Interviewer: The target is a histidine phosphatase family protein from Telmatospirillum: MTAPPADPGAIIPPVPGFLFVRHGESTDNARKIRSGGDADPMLTETGTRQAREVARRLEQGLRRRIDGLALIASPLRRTRETARIIAVELGLDPERTEVWEDFRERRLGEWNGLPVDEASQRLIRSGAPPPGGEAVEVFRARVMKAAREASLLAREDRHPLVVSSRGVGWILGWPDMPNATVFTWPPPP

The starting minibinder is: MSEKEENFLFILLFLLRYPEANDYDNMSPEEQKELLKEIGSYFKFLVKQFFGSEEEFFKYLASQ

The two are predicted to dock like this:
Amino acid sequence: MTAPPADPGAIIPPVPGFLFVRHGESTDNARKIRSGGDADPMLTETGTRQAREVARRLEQGLRRRIDGLALIASPLRRTRETARIIAVELGLDPERTEVWEDFRERRLGEWNGLPVDEASQRLIRSGAPPPGGEAVEVFRARVMKAAREASLLAREDRHPLVVSSRGVGWILGWPDMPNATVFTWPPPP
Amino acid sequence: MSEKEENFLFILLFLLRYPEANDYDNMSPEEQKELLKEIGSYFKFLVKQFFGSEEEFFKYLASQ
């Protein structure tokens, strides 16, 4: 990042690095309940519209670099469907989207279905392993491995775009990532 | 290769492949200074991400 971009809407894919999108709103998001990588809610109608808006922002910000986008989705329906909508809107082939297990949201086990509130937030942030779910250290290790691997795919003409979840964003340095937000990893200085 | 070794190698590869570094000699002094700040910022971020802190990173190096 040498100088401020001349176009304030421009998106400069990092090399090495990748673009990151949190999936659109899911039905569990709309209900204000927790869902981890072992729960598979679908996108809401709002989540679908959010995915199309992400595609429009990517089109505006990337311009001709869109041809180099290489989509990677986590395995969940909400992330795969968000990635599919983005690909279709950009005129890319959705069947070329790779699915990477290591970008799956943290498995929450018995914490799935808890209301989204301060108590469940403290529980999730405590580092305690959810019964039947993933310890945070296991989750962090697999996400950081995937981040290394995705980053090294980047070339002048190849721009990985990872579609994943809030907990993965938290590991990558974004503690409160909104649905359908586009970020770069590493973040610009 | 251990996870820490893979993390260390990734940080080195990231810095070596930083594309603006290949044009350093053609930059103005102001551009060079800004590039070095930018690279330093990425180094600190990646060290924190992969080793937790600069202190832990340098402990790892000292143990090698």

Structures and binding changes alike are computed here, not measured in the lab.

What does F14L+R17M, in the binder's first helix, do?

Designer: Computed binding stays about level, so the start remains the baseline. Leu14 lies against the target's Pro16 and Pro186, as Phe14 does. Met17 keeps Pro16 but gives up Arg17's hydrogen bond to the target's Ala154 backbone. Some second-helix contacts also go, while a new salt bridge from binder Glu3 to target Arg148 may compensate.

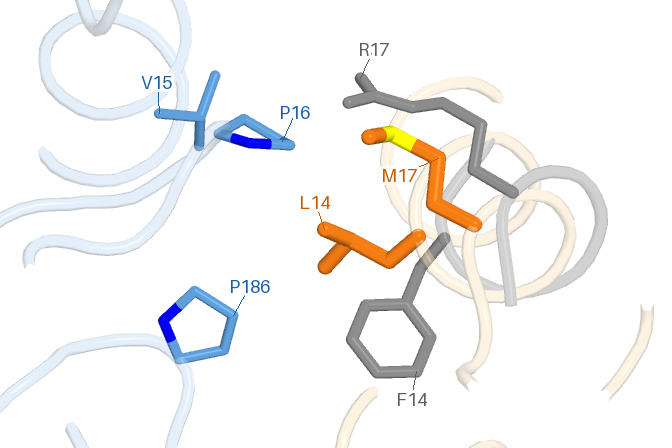
R17M and F14L near target Val15, Pro16 and Pro186, with the old binder overlaid on the new pose, old side chains gray, new ones orange and target residues blue. Each close-up shows one of several predicted models, with close polar atoms joined by dashes; the discussion ignores those that don't recur across predictions.

Interviewer: What about F14A+Q49F+F50S?

Designer: That variant is a far poorer predicted binder. In the second helix, Phe49 adds the target's Leu172 and Trp185 to Gln49's contact with Met144. But Ser50 only grazes Met144, where Phe50 covers target Met144, Arg148 and Trp185, and Ala14 loses most of its proline packing. Removing two large rings probably costs more than adding one repays.

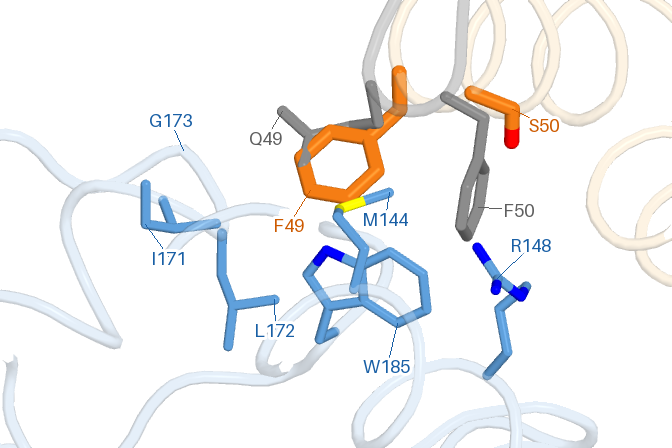
Q49F and F50S beside target Met144, Arg148, Leu172 and Trp185.

Interviewer: How does F10N+R17W+Q49L fare?

Designer: Computed binding goes down sharply, and the binder cannot be placed reliably, so there are no new contacts to read. In the baseline, Phe10 of the first helix nestles among target Arg148, Ser151, Leu152 and Trp185. A small, polar asparagine plausibly fills that site poorly, though the other edits may contribute.

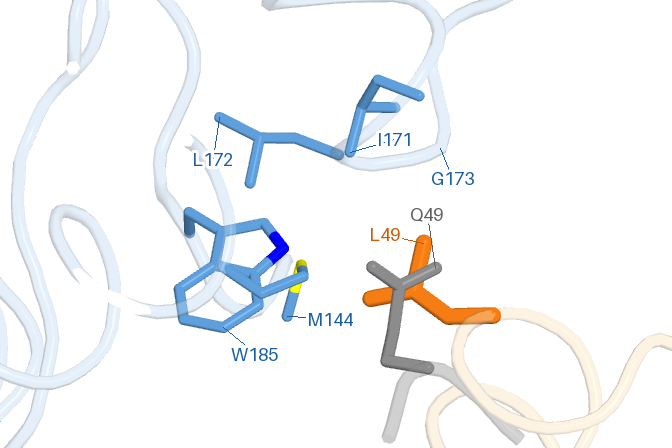
Q49L with target Met144, Leu172 and Trp185.

Interviewer: And F10T+F45Y+F50L?

Designer: It is predicted to weaken binding greatly, again leaving the binder's position uncertain. All three original phenylalanines touch the target's Trp185, so shrinking two and adding a hydroxyl to the third may disrupt an aromatic cluster. No single edit can take the blame.

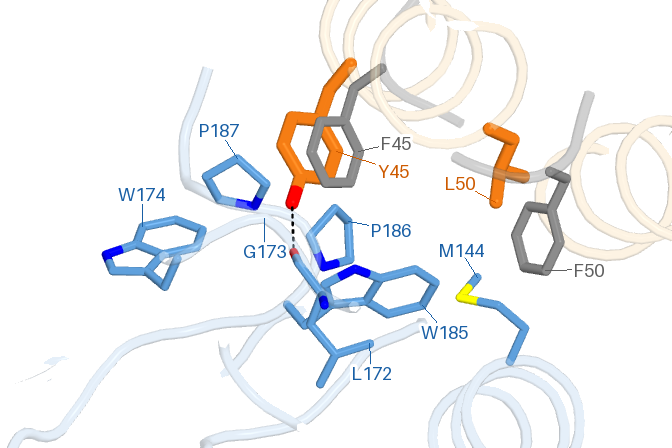
F45Y and F50L near target Met144, Trp185, Pro186 and Pro187.

Interviewer: What happens with F10H+L46F?

Designer: The pair is computed to be unfavorable. His10 keeps the target's Arg148, Ser151 and Leu152 and hydrogen-bonds to Ser151, but loses Trp185. In the second helix, Phe46 adds target Pro186 to Leu46's Trp185 contact. Meanwhile binder Phe14 loses Pro186 and binder Arg17 leaves target Pro16, so the gains may come at the expense of neighboring packing.

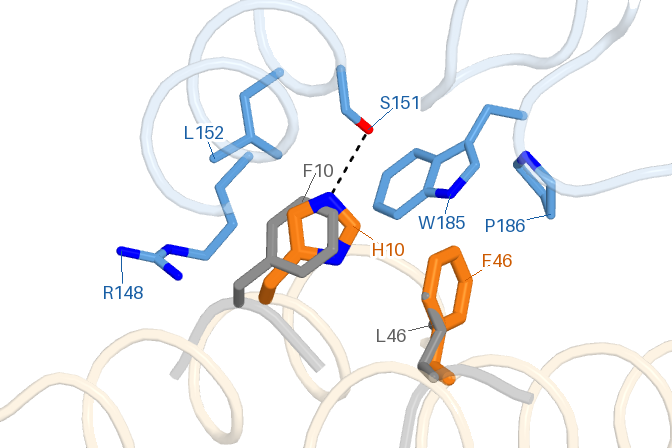
F10H and L46F among target Arg148, Ser151, Leu152, Trp185 and Pro186.

Interviewer: What does F50W do alone?

Designer: It makes a much poorer predicted binder, with no dependable bound arrangement. Since this is a lone edit, position 50 clearly matters to the prediction. My inference is that tryptophan's double ring fits badly in the space phenylalanine occupies between target Met144, Arg148 and Trp185.

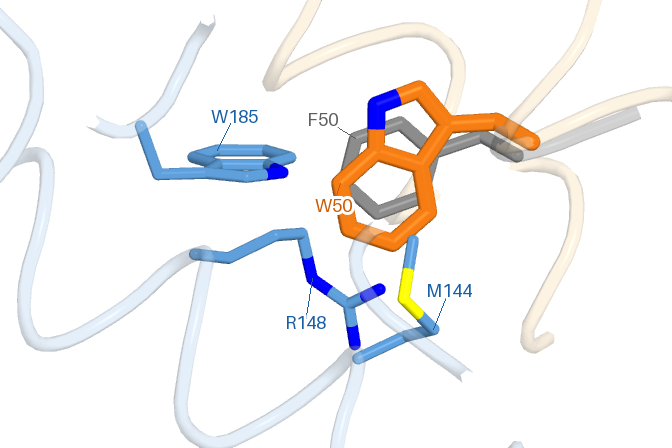
F50W beside target Met144, Arg148 and Trp185.

Interviewer: How about S41Q+F45L, in the second helix?

Designer: Computed binding goes down. Gln41 meets the target's Pro189, as Ser41 does. Phe45 spans target Trp185, Pro186 and Pro187, whereas Leu45 reaches only Pro187. Binder Gln49 gains hydrogen bonds and binder Leu46 picks up Pro186, but these may not replace the broad face of a ring.

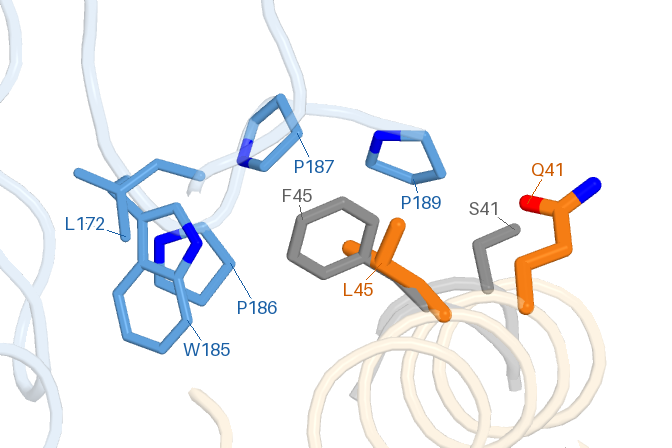
F45L and S41Q along target Trp185, Pro186, Pro187 and Pro189.

Interviewer: What comes of P19D+E20H+E38F?

Designer: This variant is computed to be strongly unfavorable. Pro19 and Glu20, in the first helix, only brush target Val15 and Thr2, and their replacements make no lasting contact. In the second helix, Phe38 touches target Met1 and Pro189 just as Glu38 does. The contacts don't explain so large a drop.

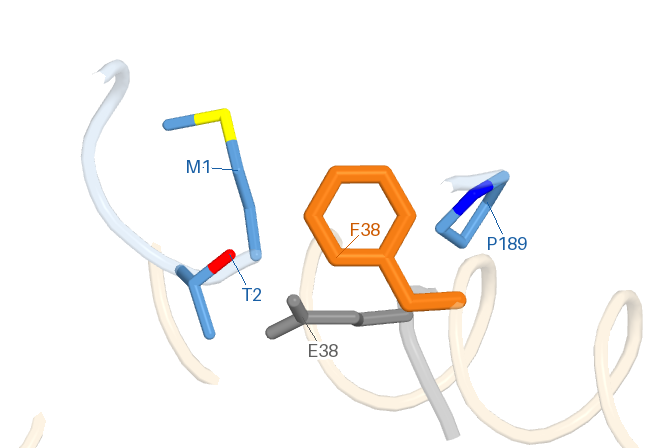
E38F with target Met1, Thr2 and Pro189.

Interviewer: And F14V+Q49Y+F50L?

Designer: Computed binding falls a long way. Tyr49 hydrogen-bonds to the target's Trp185 and Leu172 backbone, but Leu50 hardly reaches target Met144 and Val14 loses target Pro186. Binder Phe10 also trades the target's Arg148 and Leu152 for Pro16 and Pro186. Once more, extra contacts at 49 apparently cannot rescue smaller side chains at 14 and 50.

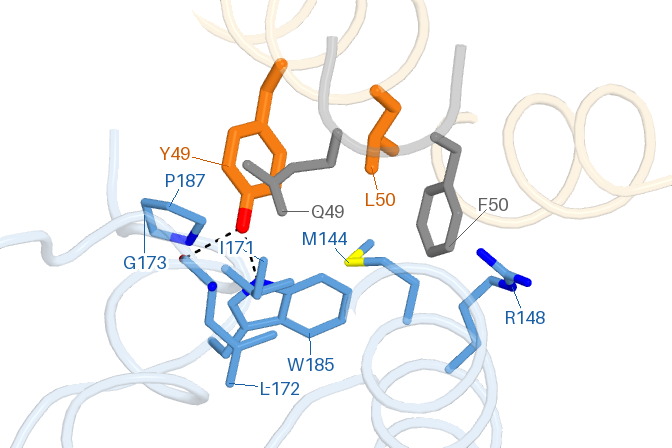
Q49Y and F50L near target Met144, Arg148, Leu172 and Trp185.

Interviewer: What about E20K+Y42F?

Designer: Predicted binding is essentially unchanged, and the start is still the baseline. Lys20 has no stable partner on the target. Phe42, in the second helix, rests on target Pro186 and Pro189 like Tyr42, suggesting that the ring matters more than its hydroxyl here.

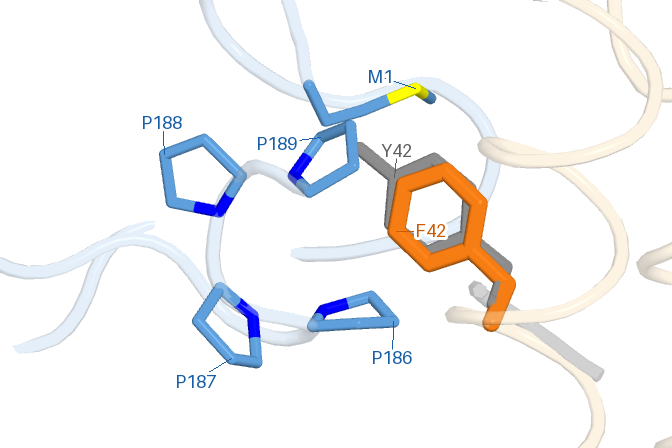
Y42F beside target Pro186, Pro187, Pro188 and Pro189.

Interviewer: How does Q49M+F50Y fare?

Designer: It is a better predicted binder and becomes the baseline. Met49 keeps the target's Met144, adds Leu172, and hydrogen-bonds through its own backbone to Arg140. Tyr50 preserves phenylalanine's packing while adding hydrogen bonds to the backbone of target Met144 and Arg148. A flexible nonpolar chain seems to suit this greasy patch, and tyrosine offers a polar tip on the same size of ring. Either edit, or both, could be responsible.

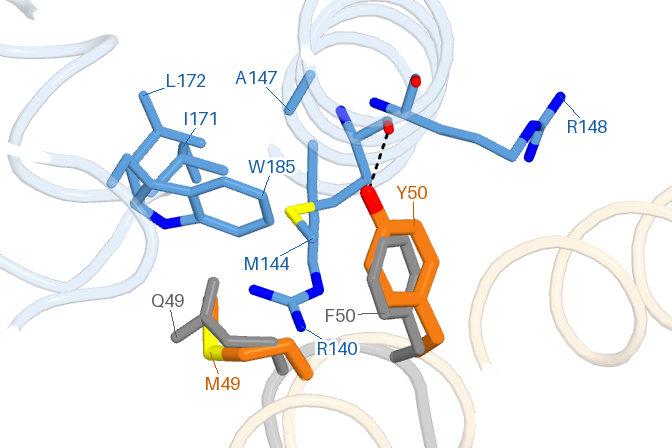
Q49M and F50Y among target Arg140, Met144, Arg148, Leu172 and Trp185.

Interviewer: What does A21S do?

Designer: It is predicted to strengthen binding and joins the baseline. Ala21, in the first helix, has no consistent contact with the target. Ser21 sits against target Val15 and hydrogen-bonds to its backbone, so the small hydroxyl probably fastens this part of the helix to the target's loop.

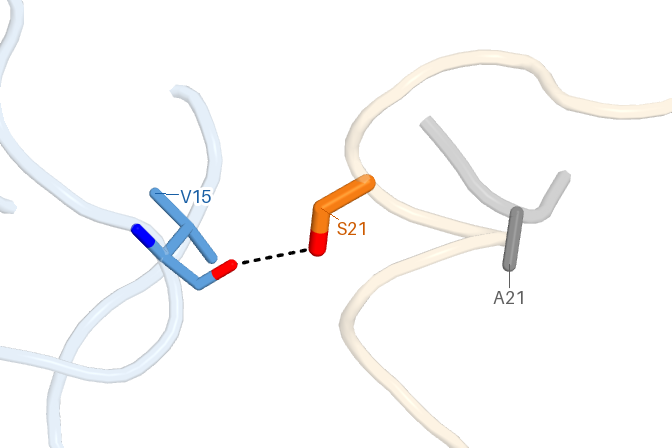
A21S beside target Val15, with the old binder overlaid on the new pose.

Interviewer: And E6H+Y18F+S41E?

Designer: Computed binding goes down steeply. In the first helix, His6 loses Glu6's salt bridge to target Arg148 and scarcely touches it. Phe18 skims target Val15 and Pro16 as Tyr18 does, and Glu41 keeps target Pro189, now with a charge beside it. The lost bridge is the most visible change, but that doesn't make it the cause.

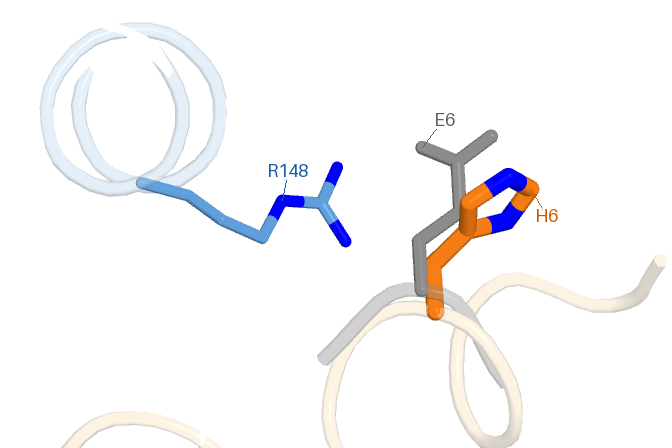
E6H next to target Arg148.

Interviewer: What about E6H by itself?

Designer: It is computed to be about neutral, so the baseline keeps Glu6. His6 packs against target Arg148 without the salt bridge, which therefore looks dispensable. The previous drop probably involves Y18F, S41E or the edits in combination.

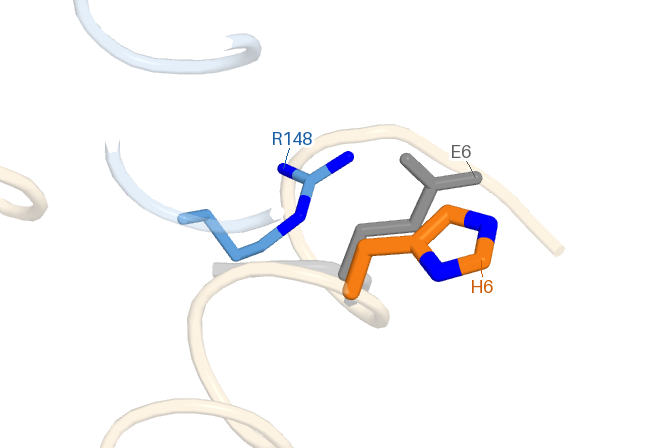
E6H with target Arg148.

Interviewer: What happens with L9A+M27L+S41G?

Designer: Computed binding goes up, and all three edits enter the baseline. Position 9 in the first helix and position 27 in a loop make no sustained target contact before or after. Gly41 largely lets go of target Pro189, as does binder Glu38, while binder Tyr42 gains target Pro188 and binder Leu46 gains Pro186. Removing a side chain may let the second helix settle against these prolines, but no variant separates the three edits.

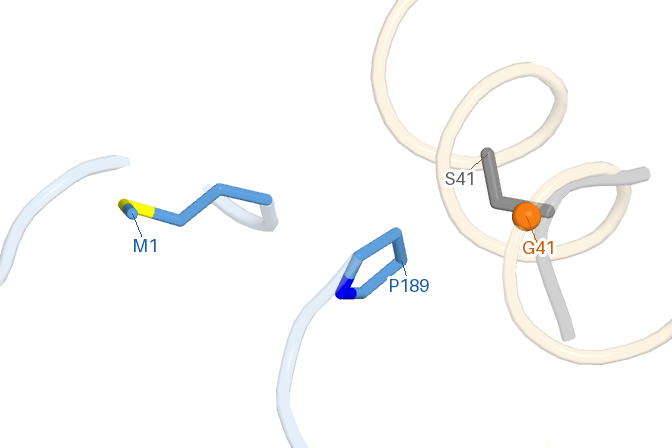
S41G near target Met1 and Pro189.

Interviewer: How about E6H+E38K?

Designer: This variant is a poorer predicted binder. His6 again touches target Arg148 without a salt bridge. Where Glu38 only skims target Pro189, Lys38 lies against target Thr2 and hydrogen-bonds to its backbone, and binder Ser21 loses its hold on target Val15. E6H alone is neutral on the earlier baseline, so I suspect the lysine trades a useful contact for a lesser one.

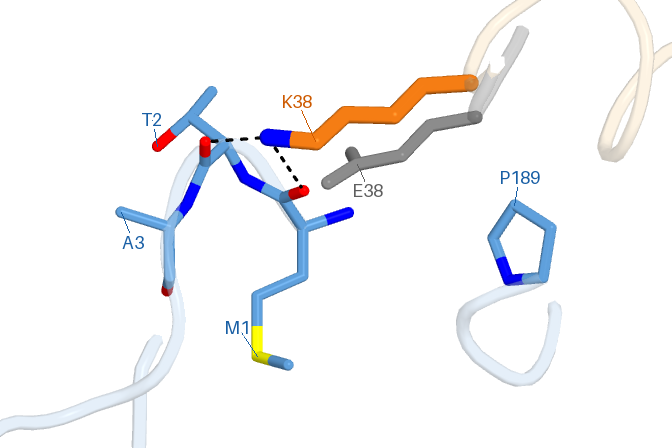
E38K with target Met1, Thr2, Ala3 and Pro189.

Interviewer: And E6D+S21A?

Designer: It is predicted to weaken binding, so the baseline stands. Asp6 retains both the packing and the salt bridge with target Arg148, while Ala21 loses the packing and hydrogen bond at target Val15. Given the earlier gain from A21S alone, the missing hydroxyl is the likelier cause.

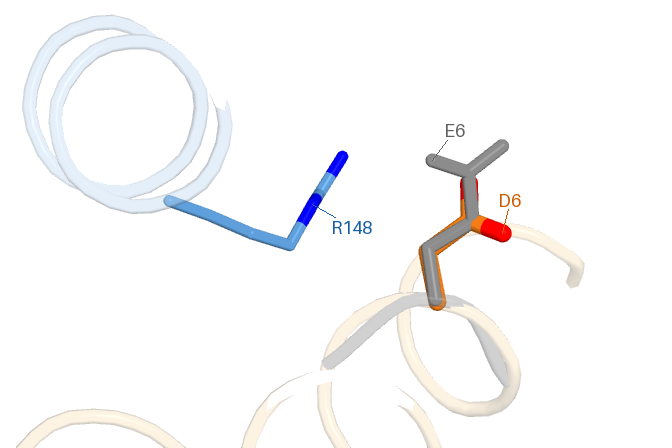
E6D beside target Arg148.

Interviewer: Which design is best overall?

Designer: The one carrying L9A+A21S+M27L+S41G+Q49M+F50Y. It is a far better predicted binder than the start, with a confidently modelled interface. Its sequence is: MSEKEENFAFILLFLLRYPESNDYDNLSPEEQKELLKEIGGYFKFLVKMYFGSEEEFFKYLASQ

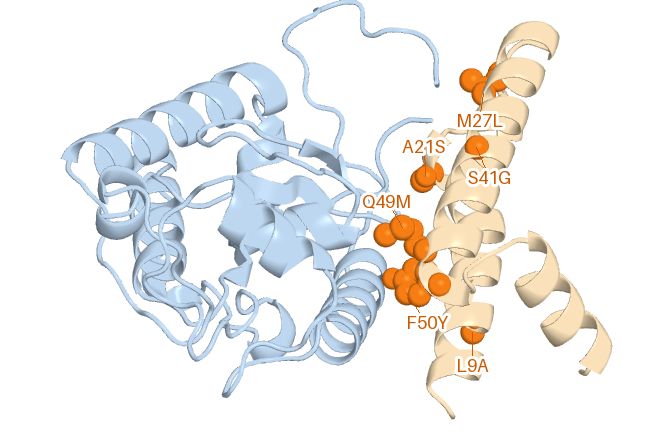
The whole final complex, with the target pale blue, the binder pale orange and side chains that differ from the start as orange spheres.

Interviewer: So what does this target want from a binder?

Designer: The predictions favor an aromatic, nonpolar face around the target's Trp185 and the prolines after it. On the binder, that means Phe10 against the target helix bearing Arg148 and Leu152, rings at 42 and 45 along the prolines, Leu46 beside them, and a sizable nonpolar residue at 14, where leucine appears tolerated. They also favor Met49 paired with Tyr50 over target Met144, and Gly41 in the company of Ala9 and Leu27.

The favored polar contacts include hydrogen bonds to the target's backbone, most clearly from binder Ser21 and possibly from Tyr50. Binder Glu6 and Asn7 engage target Arg148, though the salt bridge seems optional.

The predictions argue against tryptophan at binder position 50, and against combinations that shrink the rings at 10, 45 or 50, cut position 14 down to alanine or valine, or break Ser21's link to the target's Val15.